Client: The target is a serine aminopeptidase S33 domain-containing protein from Flavobacterium.

Target sequence: MKTIITFFLLCFSSFTYSQNETFGKEEIIISSLLKGDLYTPEKGKTKKTLVILLAGSGPTNRNGNQIGMQNNSLKYLAEDLANGGYSVFTFDKRIIAQIIAGNINESESRFEDLISDAKSIAEHFKQTNNYKKIVFAGHSEGSLVGMIAAREINANAYISISGAGRSIDEVLIEQLDKQLPSQKEKITASFNLLKKGETFKNEVPVLESIFRASVQPYLISWIKYNPQEEIQKLNCPILIINGDNDLQVEPKDALLLNQVNKKSELVILKNMNHVFKTIKGDKTENMNSYSNPNLKNAPELSETILKFLNRKL

Starting minibinder: SREKLEDFLFFLLITGIIFGGDGEAIVVAYKMFKNALSTTDPEGITEEELKKEVKDEKMLESFIEIIKEFS

Computed backbone of the complex, before any changes:
Amino acid sequence: MKTIITFFLLCFSSFTYSQNETFGKEEIIISSLLKGDLYTPEKGKTKKTLVILLAGSGPTNRNGNQIGMQNNSLKYLAEDLANGGYSVFTFDKRIIAQIIAGNINESESRFEDLISDAKSIAEHFKQTNNYKKIVFAGHSEGSLVGMIAAREINANAYISISGAGRSIDEVLIEQLDKQLPSQKEKITASFNLLKKGETFKNEVPVLESIFRASVQPYLISWIKYNPQEEIQKLNCPILIINGDNDLQVEPKDALLLNQVNKKSELVILKNMNHVFKTIKGDKTENMNSYSNPNLKNAPELSETILKFLNRKL
Amino acid sequence: SREKLEDFLFFLLITGIIFGGDGEAIVVAYKMFKNALSTTDPEGITEEELKKEVKDEKMLESFIEIIKEFS
């Protein structure tokens, strides 16, 4: 390996740091439940705008990783945006701290907790007076969280990445009808009960992850939000992004979001999948990318976001 | 078909991760998915292997029935 960096550190230290790392990274502890990394552009490159990244479903950490699914999707996105002059905050979803502390109470978790956390993070950084503008960028489940939080704090822009354009029950029924057609009636009846705010005993054992009694209150709290209704209420600049190789959220959901808000811009990224990777091969390559932490993101993702932010802010 | 089985196992893996699901179901889905990728035989996991990994009798029955549906 060439030691060009070491050699130029003695003669051209600024060149070495510019080539290898163009941002700082600092852990910020907002509360016992909310901890994350603040990515700061190099001095003189900052636009004094903070982008808060909101992770998708489940126990997702600040890098976009879960146990058994390490892809660094949020880490790489944060790095790319920081290199483009935007401060970025990524954070562990509150469930991560609860797991570490042994304080998991799944039956008391609500979708609104995620909205409250996003708002608390924005309020924390507003109080520092370091940022002129706050942006939410929400991935998957975080798209819906982000559009609600963005309205409630009057964010300066909002970005949806691979966000559903329908309530979560409608999305899951469609997906499960494809995967388990023999269970269609049970699945549909289960979601109809949840939509009414009613719990039930799960009768489809392989779906315990979705339908276990302890998670049903969370699902009920999530189902009541319609993404089209929520995005329609936003008055800031809006960017809606979806990959055309996304196995979980299809481009049609992004179109549904775009059609109800005239301020929104829509970009469909060719070959990008749900975890921000470029997939030119088959479905197996797509699925394997979910657990490849060394695979970089599709460059078009950060390019699209930077172009939007540079133009609108 | 093998493709349908792989799609189903991937869906279970993703939903188990997303919803912080039962570790047993996630482990079974992961192992069945890896076995399906490593073999050309649609019967990549034996019933005996399933019994080793799945302790809940109702869940075991459900996996066996679903595998038969894709055969």

Consultant: Every structure and binding effect we discuss is a computational prediction, not a measurement.

Client: The first step edits the binder with Glu3Met + Leu12Pro + Phe63Trp. What happens?

Consultant: The starting design has no reliable placement on the target, so its contacts are unknown. The variant is predicted to bind more weakly. It remains unplaced, though proline may disrupt helix 1. We keep the start.

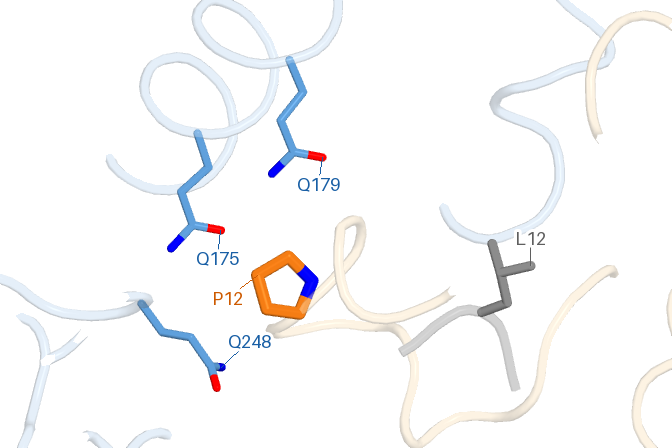
Leu12Pro near target Gln175, Gln179 and Gln248, with the old binder overlaid on the new pose (old side chain gray, new orange, target blue). Each close-up shows one of several predicted models, with close polar atoms joined by dashes; the text follows the consensus of the predictions, so the two can differ.

Client: What about Ile18Phe + Tyr30Phe, in a loop and helix 2?

Consultant: Predicted affinity is about the same. Neither version docks convincingly, so contacts explain nothing, and the start stays.

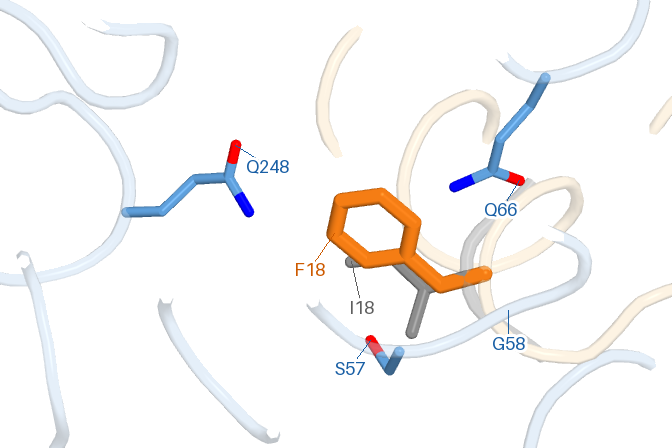
Ile18Phe with target Ser57, Gly58, Gln66 and Gln248.

Client: And Phe11Asn + Ile18Asn + Lys58Tyr, in helix 1, the loop and helix 4?

Consultant: Predicted binding hardly changes. There is still no dependable interface, and these edits are dropped.

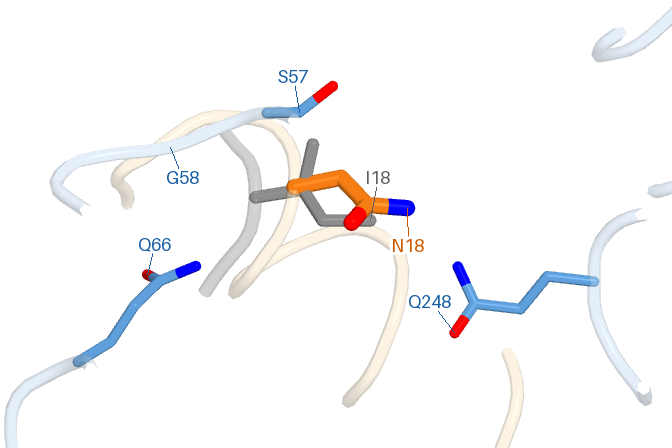
Ile18Asn with target Ser57, Gly58, Gln66 and Gln248.

Client: Next is Thr15Arg + Asp22Tyr, in helix 1 and the loop.

Consultant: Neither old residue has known contacts. This design is expected to be a much stronger binder. Arg15 now rests against target Leu172, and Tyr22 against target Ser209 and Arg212. The larger side chains may provide anchors, although their contributions cannot be separated. This becomes the best design so far.

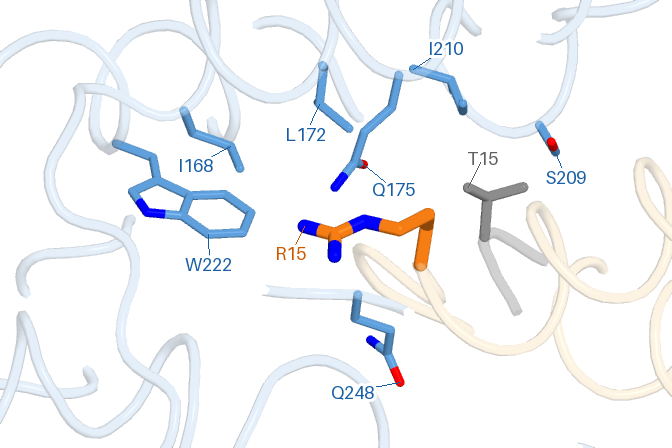
Thr15Arg amid target residues including Leu172, Gln175 and Gln248.

Client: From there, what does Ile14His + Tyr22Asp do?

Consultant: Ile14, in helix 1, touches target Gln248 and Tyr290, while Tyr22 meets target Ser209 and Arg212. Predicted affinity decreases sharply. The binder shifts: His14 trades target Gln248 for Met69, and Asp22 retains only Arg212. Losing the aromatic ring may cost more than an opposite charge can repay, but histidine could also be responsible. Neither edit stays.

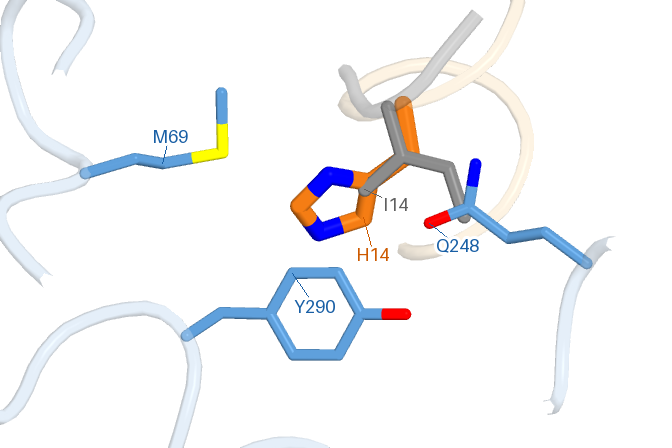
Ile14His with target Met69, Gln248 and Tyr290.

Client: How about Lys4Glu + Phe10Tyr + Gly16Phe, all in helix 1?

Consultant: Lys4 grazes target Gln179, Phe10 lies against target Met287 and Tyr290, and Gly16 shares a backbone hydrogen bond with target Gly58. The step is predicted to diminish binding greatly. Glu4 has no lasting contact, Tyr10 keeps only Met287, and Phe16 meets target Leu172 and Ile210 without the backbone bond. Binder Arg15 leaves Leu172, suggesting that the new ring crowds it out. We discard all three.

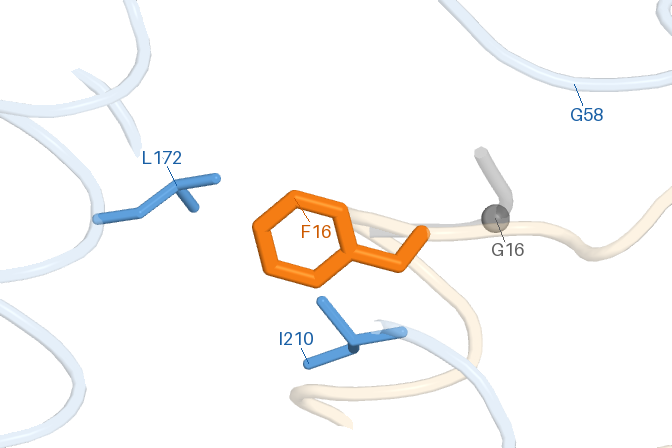
Gly16Phe with target Gly58, Leu172 and Ile210.

Client: What of Phe10Trp + Lys31Glu?

Consultant: Phe10 touches target Met287 and Tyr290, and Lys31, in helix 2, brushes target Gly68. The variant is expected to bind about equally well. Trp10 keeps both partners and adds target Leu247, while Glu31 makes no stable contact. A larger aromatic seems to fit without clear benefit, so the best design so far stands.

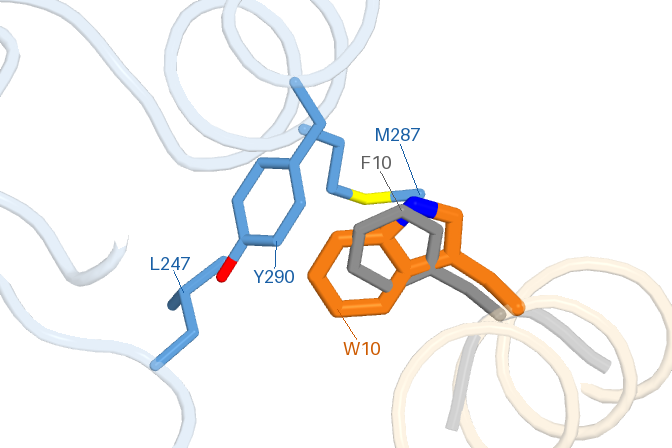
Phe10Trp with target Leu247, Met287 and Tyr290.

Client: Then Glu6Arg + Lys58Arg + Glu65Ala?

Consultant: Glu6, in helix 1, lies against target Met287. In helix 4, Lys58 meets target Glu208 and Glu65 meets target Pro205. Predicted affinity increases. Those contacts persist, while Arg6 adds a hydrogen bond to target Thr284, and Arg58 forms a salt bridge with Glu208 and a hydrogen bond to the target's Asn202 backbone. Arginine's reach and multiple donors may outweigh repulsion from nearby target Lys283 and Lys201. Binder Phe10 and Phe11 also gain hydrophobic contacts. All three edits carry forward.

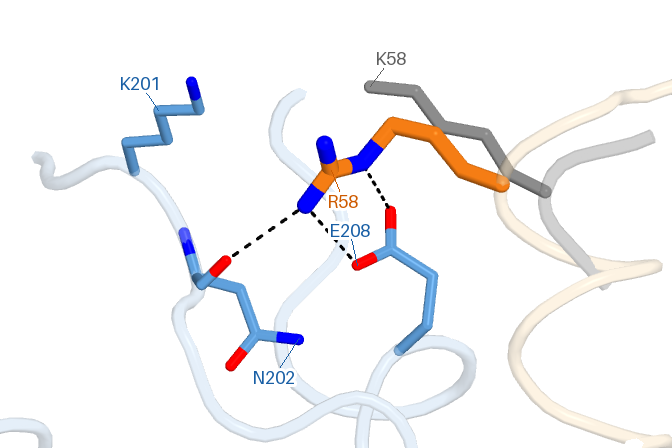
Lys58Arg with target Lys201, Asn202 and Glu208.

Client: What follows from Phe10Val + Phe11Tyr + Ile26Phe?

Consultant: Phe10 now covers target Leu247, Met287 and Tyr290, and Phe11 sits among target Leu172, Gln175, Leu176 and Ile210. Ile26, in helix 2, touches target Ile67. This variant is expected to be a weaker binder. Val10 reaches only Met287, and Tyr11 loses Leu172 and Ile210, although Phe26 adds target Gln66. Thinner hydrophobic packing along helix 1 is the likely cost, and the edits are dropped.

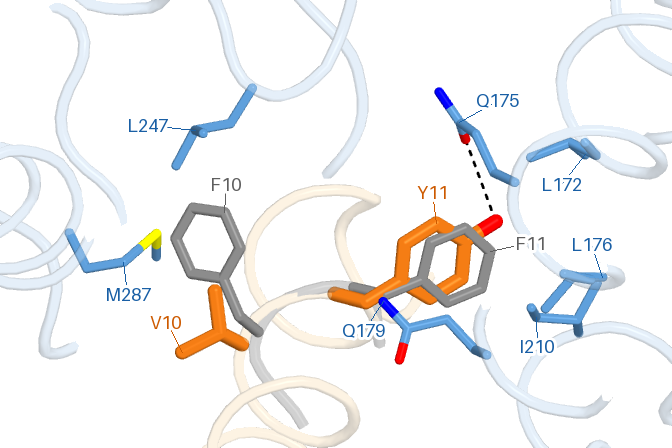
Phe10Val + Phe11Tyr with target residues including Leu172, Ile210, Leu247 and Met287.

Client: And Ile17Phe + Ile26Arg?

Consultant: Loop residue Ile17 only skims target Gly58, Pro59 and Ser209, while Ile26 rests on target Ile67. Together the edits are predicted to boost binding. Phe17 settles against Ser209, Arg26 hydrogen-bonds to target Gln66 and the Ile67 backbone, and binder Phe19 gains target Val215. Fuller loop packing may help, as may polar bonds that isoleucine's side chain cannot make. Both edits join the best design so far.

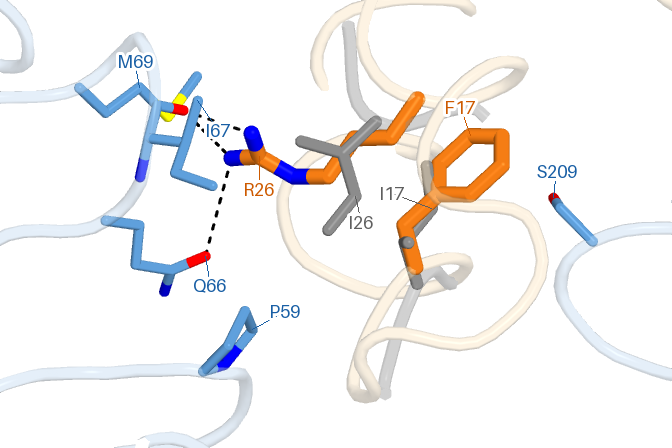
Ile17Phe + Ile26Arg with target residues including Gln66, Ile67 and Ser209.

Client: What does Phe8Leu + Leu12Ala do in helix 1?

Consultant: Phe8 nestles among target Gln179, Leu180, Val206 and Leu207, with its backbone hydrogen-bonded to Gln179. Leu12 touches target Ile210. The design is predicted to bind far more weakly. Leu8 merely grazes Gln179, and Ala12 hardly reaches target Ser209. The smaller side chains probably leave this hydrophobic patch unfilled, so we keep the originals.

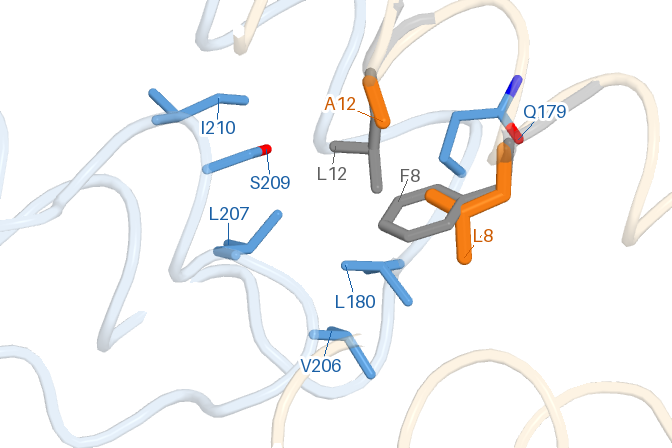
Phe8Leu + Leu12Ala with target residues including Gln179, Leu180, Val206 and Ile210.

Client: How does Arg2Lys + Ile18Phe + Phe19Tyr fare?

Consultant: Arg2, in helix 1, has no regular partner. In the loop, Ile18 and Phe19 share target Val215 and Tyr218, and Phe19 also meets target Ile95, Glu106 and Ser109. Predicted affinity stays roughly level. Lys2 remains unengaged, Phe18 moves to target Ser209, and Tyr19 meets target Gly58, Pro59 and Glu106. The loop seems to exchange comparable contacts. Nothing carries forward.

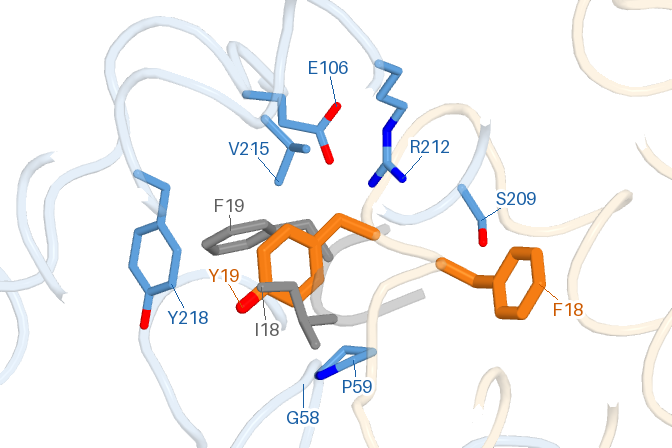
Ile18Phe + Phe19Tyr with target residues including Pro59, Glu106, Ser209 and Tyr218.

Client: Suppose the step is Ile14Asn + Phe19Tyr.

Consultant: Ile14 touches target Gln248, and Phe19 has the partners just described. No real change in binding is predicted. Asn14 keeps Gln248, Tyr19 keeps target Ile95, Glu106 and Tyr218, and their backbones hydrogen-bond to target Ser57 and Arg212, respectively. These bonds may offset lost packing. The edits are not kept.

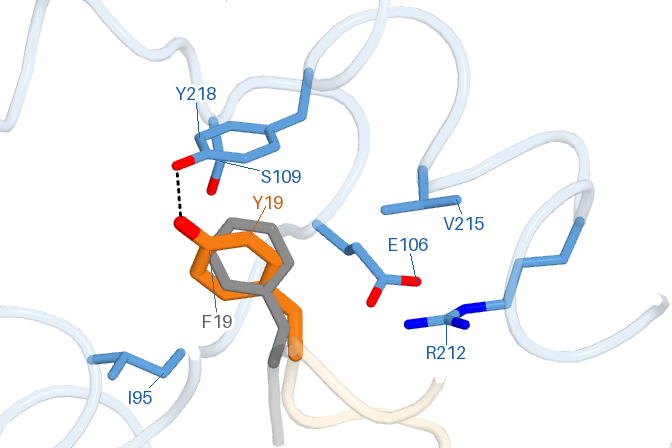
Phe19Tyr with target residues including Ile95, Glu106, Arg212 and Tyr218.

Client: What about Phe10Val + Phe33Leu?

Consultant: Phe10 spans target Leu247, Met287 and Tyr290, and Phe33, in helix 2, also touches Met287. Predicted affinity decreases. Val10 holds only Met287, Leu33 loses steady contact, and binder Tyr30 loses its hydrogen bond to the target's Gly68 backbone. Both steps containing Phe10Val lose ground, suggesting that this patch prefers a large ring, though neither isolates that edit. The phenylalanines stay.

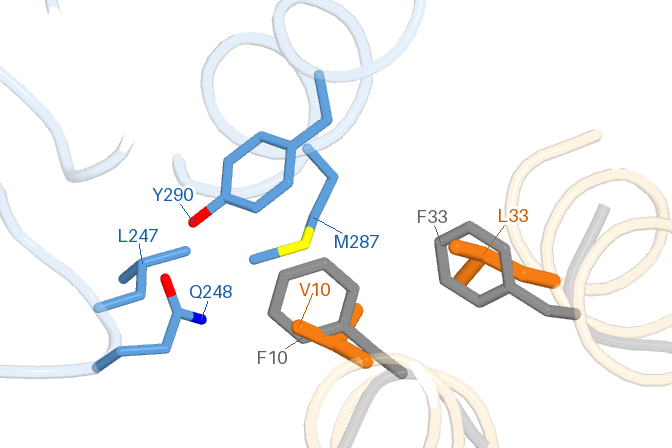
Phe10Val + Phe33Leu with target Leu247, Gln248, Met287 and Tyr290.

Client: And Ile14Asn + Phe19Tyr + Ile66Ala?

Consultant: Ile14 meets target Gln248, Phe19 the patch around target Ile95 and Tyr218, and Ile66, in helix 4, target Val206. This is expected to be a comparable binder. Asn14 adds target Met69 and Tyr290, Tyr19 rests on target Pro59 and Ile95, and Ala66 scarcely reaches Val206. New contacts, including a hydrogen bond from binder Ser62 to the Val206 backbone, may compensate. These edits are also left out.

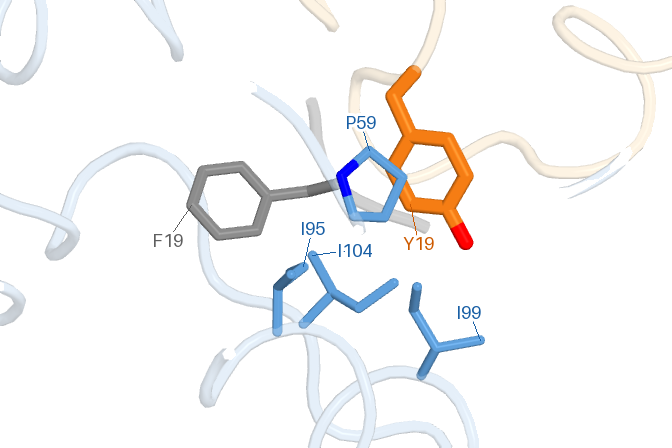
Phe19Tyr with target Pro59, Ile95, Ile99 and Ile104, the old binder overlaid on the new pose.

Client: Which design is best overall?

Consultant: The one carrying Glu6Arg + Thr15Arg + Ile17Phe + Asp22Tyr + Ile26Arg + Lys58Arg + Glu65Ala. It is predicted to bind far more tightly than the start, with a confidently modelled interface.

Final sequence: SREKLRDFLFFLLIRGFIFGGYGEARVVAYKMFKNALSTTDPEGITEEELKKEVKDERMLESFIAIIKEFS

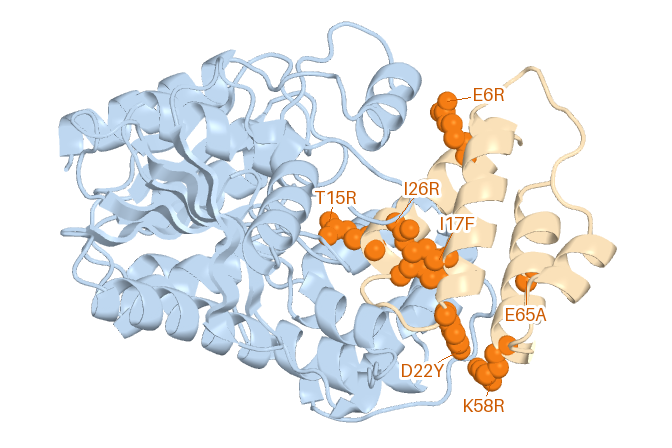
The final complex, with the target pale blue, the binder pale orange and side chains that differ from the start as orange spheres.

Client: So what does this target want from a binder?

Consultant: The predictions favor large hydrophobic side chains along binder helix 1: Phe8 against target Leu180, Val206 and Leu207, Phe11 and Leu12 around target Ile210, and phenylalanine or tryptophan at position 10 against target Leu247, Met287 and Tyr290, with binder Phe33 alongside. In the loop, they favor aromatics at 17 and 22, by target Ser209 and Arg212, while binder positions 18 and 19 tolerate some variation.

They also favor arginines that reach polar partners: Arg6 to target Thr284, Arg15 to target Gln175 and the Gln248 backbone, Arg26 to target Gln66, and Arg58 to target Glu208. Because the edits come in groups, these individual preferences are inferences. The predictions argue against shrinking binder positions 8, 10, 12 and 33, putting proline in helix 1, or replacing binder Gly16 with a bulky ring.